# Tuning a minibinder against the herring ladderlectin-like protein

The target is the ladderlectin-like protein of Clupea harengus.

Target sequence: MKVLILAALLCMHSAVTHAATRAAPVSNSTASSMVEGPLPAVETGLPVYPSQCPSGWFTQGSRCFLMVTSKKNWKDAAVHCVGQQGSLASVQSSEEYNFLQSMVILSGQSSAWIGGFYFQGAWLWIDSAGFYYTNWKNQYGSGYPCLHLNSIGGWSNNHCASSRVFYCARPSC

Starting binder: NDDVELDENDTPEEVALKKYKARERRLGQRVVKEGHPQALYLILMLMKAGYSAAEVERRVEEAMQ

All structures and binding effects described here are predicted by computer rather than measured in a laboratory.

## Candidate 1: L42N

L42, in the binder's second helix, has no steady contact with the target. Given L42N, predicted binding drops sharply. The binder no longer has a reliable placement, which direct contacts cannot explain, and the starting design remains the parent sequence.

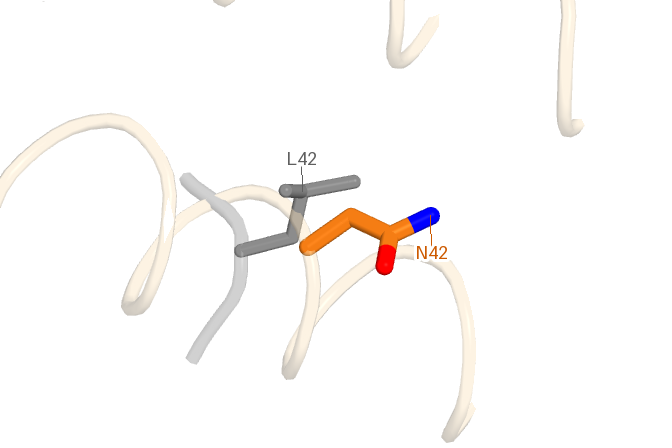
L42N overlaid on the parent's pose, with the old side chain gray and the new one orange; target residues, blue in close-ups, are too distant to appear here. Here and below, any dashes link polar atoms that lie close in one sampled model; the discussion ignores those that don't recur across predictions.

## Candidate 2: V32A + L44R + A49Q

Binder V32, in the first helix, touches target T69 and S107. In the second helix, L44 rests against target F99, S102, M103 and L106, while A49 has no regular partner. Following these replacements, the binder is expected to bind much less tightly.

No dependable pose emerges, and the parent sequence stays. Placing a charged arginine on a largely hydrophobic patch is a plausible cause, though the three effects cannot be separated.

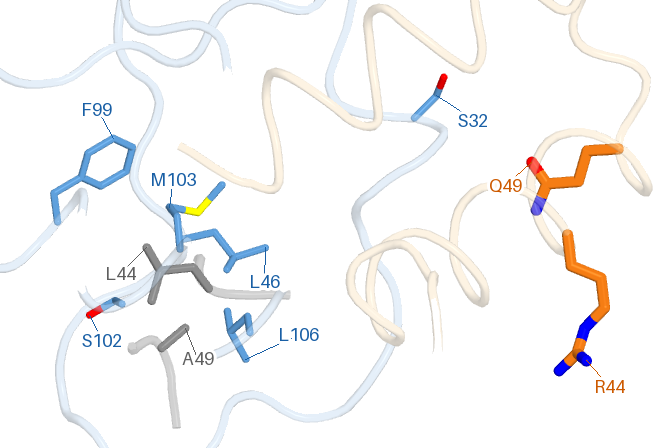
L44R and A49Q overlaid on the parent's pose, with target residues including F99, S102, M103 and L106.

## Candidate 3: E24L + L40F + M45E

Binder L40, in the second helix, nestles against target M103, L106 and S107. E24, in the first, only grazes target L106, and M45 makes no lasting contact. With all three replaced, modelled binding is greatly reduced.

The new contacts are uncertain, and the set is discarded. Phenylalanine may be too bulky for the leucine's spot, but either other replacement could contribute.

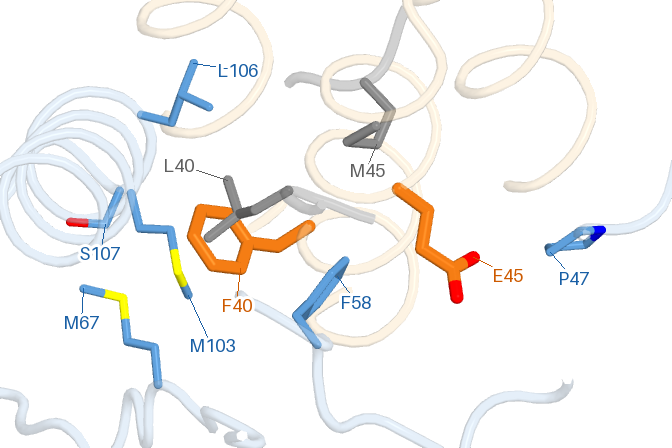
L40F and M45E, with target residues including M67, M103, L106 and S107.

## Candidate 4: E24M + L42N + L44G

Of these binder residues, only L44 is well engaged, on the target patch around F99 and M103. Given the three replacements, computed binding falls steeply.

The binder finds no convincing position, and nothing carries forward. Glycine removes the contact side chain and tends to loosen helices, so L44G is a reasonable suspect, although it is not isolated here.

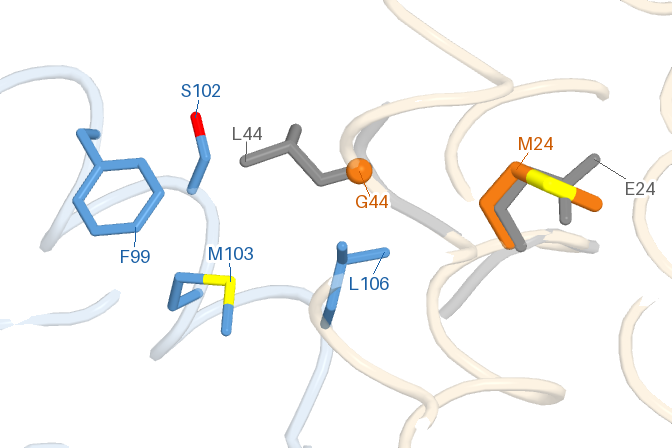
L44G and E24M overlaid on the parent's pose, with target F99, S102, M103 and L106.

## Candidate 5: L40Y

Binder L40, the partner of target M103, L106 and S107, now changes alone. Following L40Y, the binder is predicted to hold the target far less tightly.

Its placement becomes unreliable, so leucine stays. Together with the phenylalanine candidate, this suggests that the site suits a branched aliphatic side chain better than an aromatic ring.

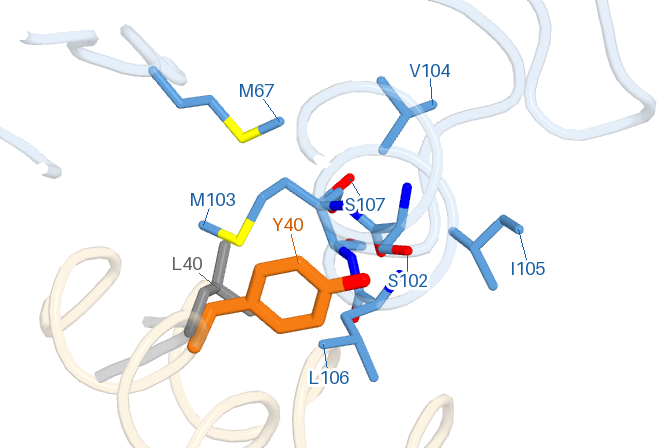
L40Y overlaid on the parent's pose, with target residues including M103, L106 and S107.

## Candidate 6: E24Y

Binder E24 just brushes target L106. With E24Y applied, predicted binding is reduced.

The tyrosine cannot be placed with confidence, and glutamate stays. So faint an original contact does little to explain the loss.

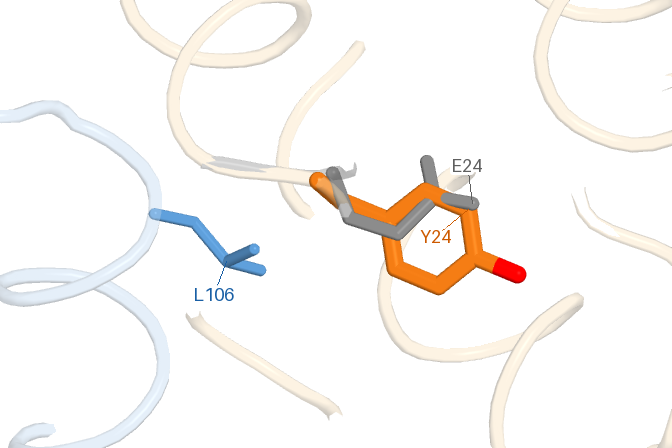
E24Y beside target L106.

## Candidate 7: E24Y + E55D + R59A

The same replacement near target L106 now comes with two in the binder's third helix, where E55 and R59 lack steady target contacts. Given this combination, expected binding drops a long way.

There is no trustworthy pose, and the parent sequence is unchanged. The loss is larger than with E24Y alone, perhaps because the added replacements unsettle the binder's own fold.

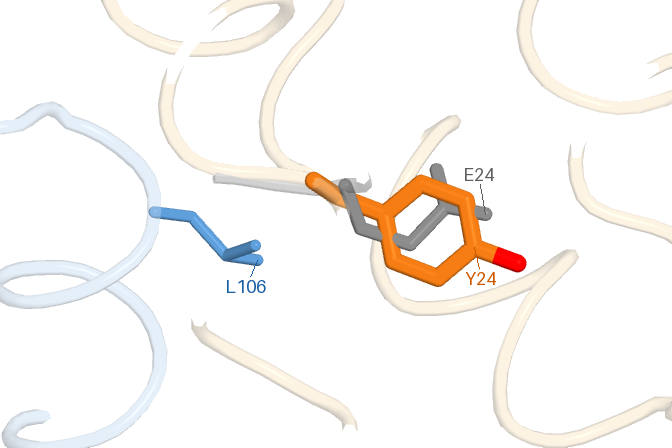
E24Y from the triple replacement, with target L106.

## Candidate 8: L44Y

Binder L44 lies against a target helix, touching its F99, S102, M103 and L106. Following L44Y, the binder is predicted to bind more tightly, and this becomes the parent sequence.

The pose shifts, with Y44 keeping target F99, S102 and M103 but giving up L106. A broad aromatic ring may fit the phenylalanine and methionine there more snugly than leucine does, since both are common partners for aromatic side chains.

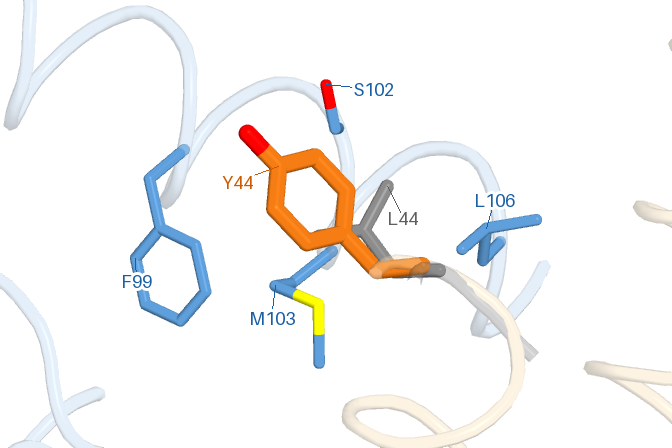
L44Y with target F99, S102, M103 and L106.

## Candidate 9: I43R

Binder I43, next to the new tyrosine, leans on target L106. With I43R applied, computed binding is strongly reduced.

No reliable arrangement remains, and isoleucine is kept. Arginine's long, charged side chain is probably a poor substitute in a contact between two hydrocarbon groups.

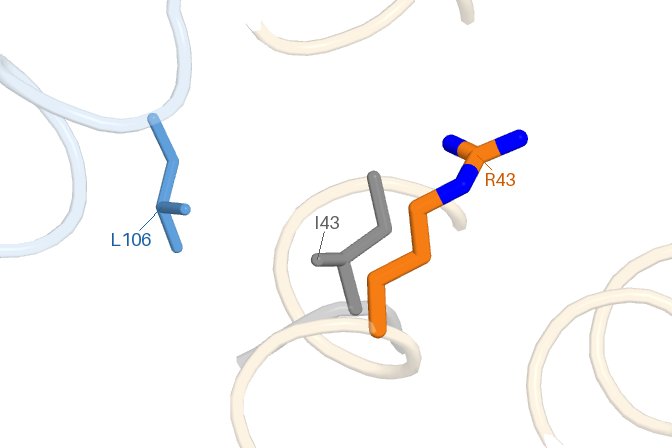
I43R beside target L106.

## Candidate 10: V32G

V32 connects the binder's first helix to target T69 and S107. Given V32G, predicted binding falls sharply.

The pose is uncertain, and valine stays. Glycine has no side chain to fill the space and makes the backbone more flexible, either of which could account for the loss.

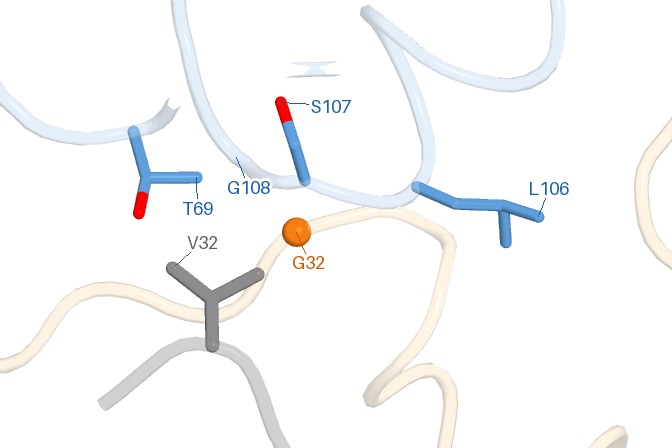
V32G overlaid on the parent's pose, with target T69, L106, S107 and G108.

## Candidate 11: L40E

Binder L40 still sits among target M103, L106 and S107. Following L40E, the binder is expected to bind much more weakly.

It has no credible placement, and leucine is retained. Burying a carboxylate against methionine and leucine is likely costly, so this position appears sensitive to charge as well as shape.

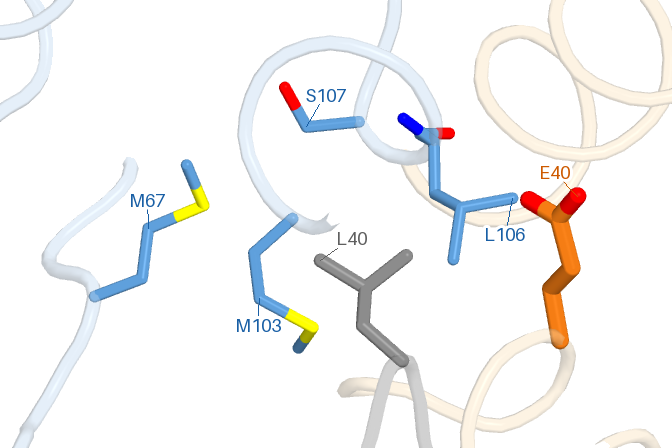
L40E overlaid on the parent's pose, with target M67, M103, L106 and S107.

## Candidate 12: L42N

Binder L42 has no consistent target contact in the parent sequence, which now carries Y44. With L42N applied, modelled binding is enhanced, and the replacement is carried forward.

N42 has no steady partner either, but the pose shifts and binder L40 loses touch with target M103. These contacts do not explain the gain. The same replacement is very harmful in the starting design, which differs only at position 44, so its effect appears to depend on that residue, perhaps through how the second helix settles.

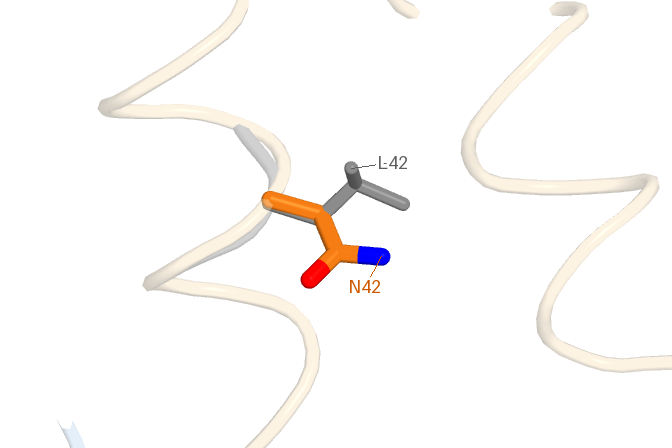
L42N, with no target residue near enough to show.

## Candidate 13: Q29L + Q38N + M45E

Binder Q29 forms a backbone-to-backbone hydrogen bond with target L106 and touches G108. Binder Q38 now meets target G56, while M45 has no stable contact. Given these replacements, predicted binding drops heavily.

The new geometry is unresolved, and none is kept. Changing either glutamine could disturb its contacts. M45E also appears in the unfavorable third candidate, but neither case isolates it.

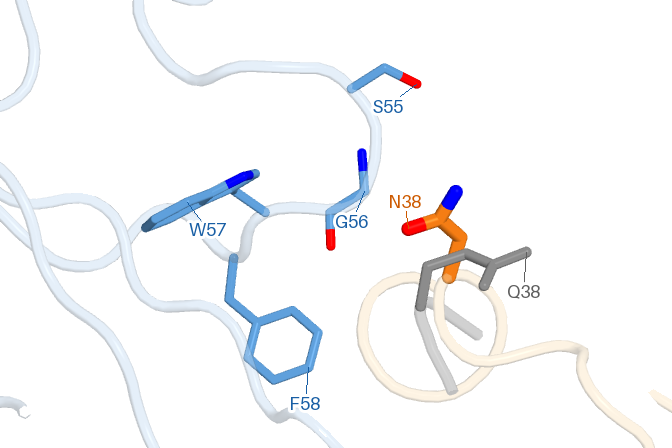
Q38N overlaid on the parent's pose, with target S55, G56, W57 and F58.

## Candidate 14: A63I

A63, in the binder's third helix, makes no regular contact with the target. Following A63I, the binder is expected to bind about as tightly as the parent sequence, which stays in place.

I63 finds no partner either, so the extra bulk seems simply to be tolerated.

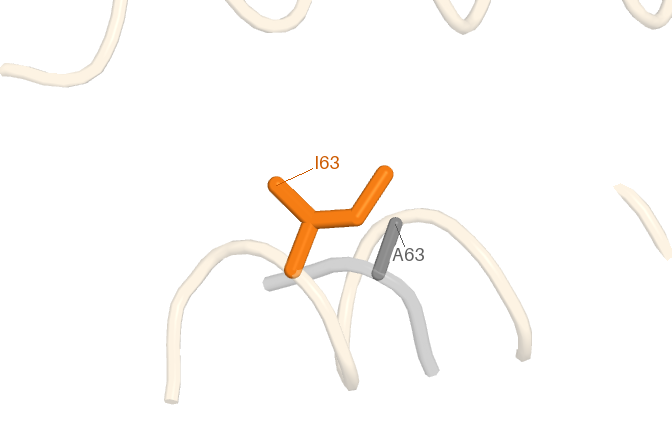
A63I, with no target residue close enough to draw.

## Candidate 15: Y44M

Binder Y44 covers target F99, S102 and M103. With Y44M applied, predicted binding is greatly reduced, so tyrosine stays.

In a shifted pose, M44 touches target F99, M103 and L106, and binder L40 regains M103. However, binder Y41 loses its packing against target T59 and its hydrogen bond to that residue's backbone, while binder M47 parts from target L106. The rigid tyrosine ring may hold the helix in an orientation that supports these other contacts, which flexible methionine does not preserve.

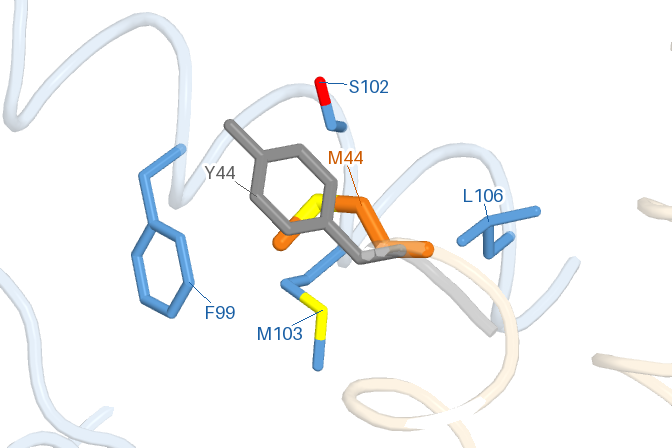
Y44M with target F99, S102, M103 and L106.

## Candidate 16: E24M + L46G + A63I

Binder E24 skims target L106, while L46 in the second helix and A63 in the third have no steady contacts. Given these replacements, computed binding rises, and all three are kept.

M24 still only grazes L106, and neither G46 nor I63 gains a partner, so the contacts leave the improvement unexplained. A63I alone changes little, which points toward E24M, L46G or an effect of the combination.

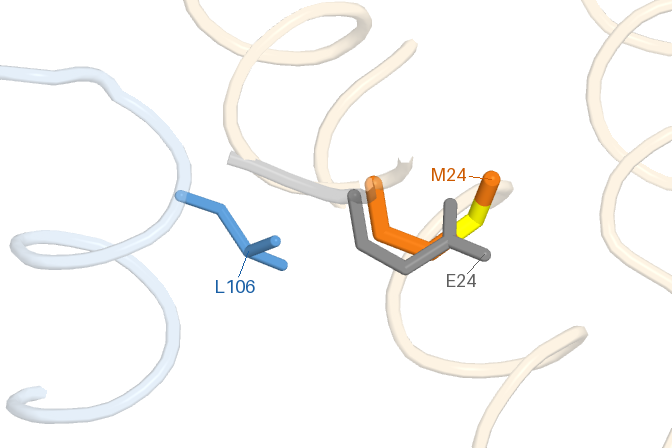
E24M beside target L106.

## The best design and what the target favors

Candidate 16 is the best overall. It carries E24M + L42N + L44Y + L46G + A63I, has a confidently modelled interface, and is predicted to bind far better than the starting design.

Final binder: NDDVELDENDTPEEVALKKYKARMRRLGQRVVKEGHPQALYNIYMGMKAGYSAAEVERRVEEIMQ

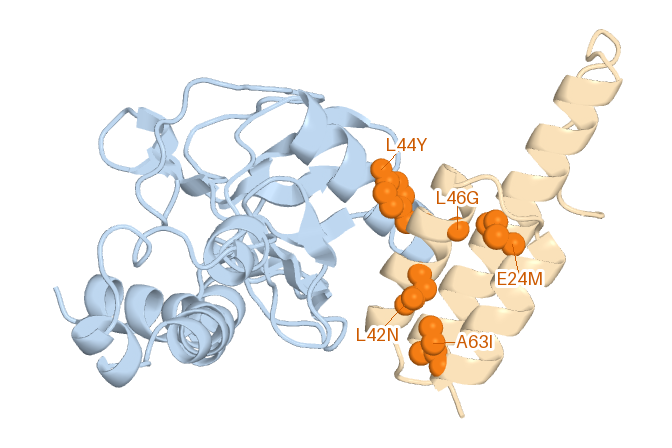
The final complex, with the target pale blue, the binder pale orange and side chains that differ from the start as orange spheres.

The predictions favor a binder whose second helix presents a mostly hydrophobic face to the target's helical stretch from F99 to S107. Tyrosine is the best residue tried at binder position 44, facing target F99, S102 and M103. Position 40 favors leucine against target L106 and S107, and position 43 favors isoleucine over arginine, joining binder M47 on L106.

Around this core, binder Y41 touches target F58, T59 and F99 and hydrogen-bonds to the T59 backbone, while binder P37 and Q38 meet target T69 and G56, respectively. In the first helix, R25 touches target I105, and Q29 bonds to the backbone of target L106. None of these is varied alone, so the evidence is firmer for keeping a small hydrophobic side chain at binder V32, against target T69 and S107.

The predictions argue against charge at binder positions 40 and 43, aromatic bulk at 40, tyrosine at 24, glycine at 32 and methionine at 44. Arginine and glycine at 44 also look unfavorable, though they appear only in combinations. Positions without direct contacts can matter too, and asparagine at 42 is favored here only alongside tyrosine at 44.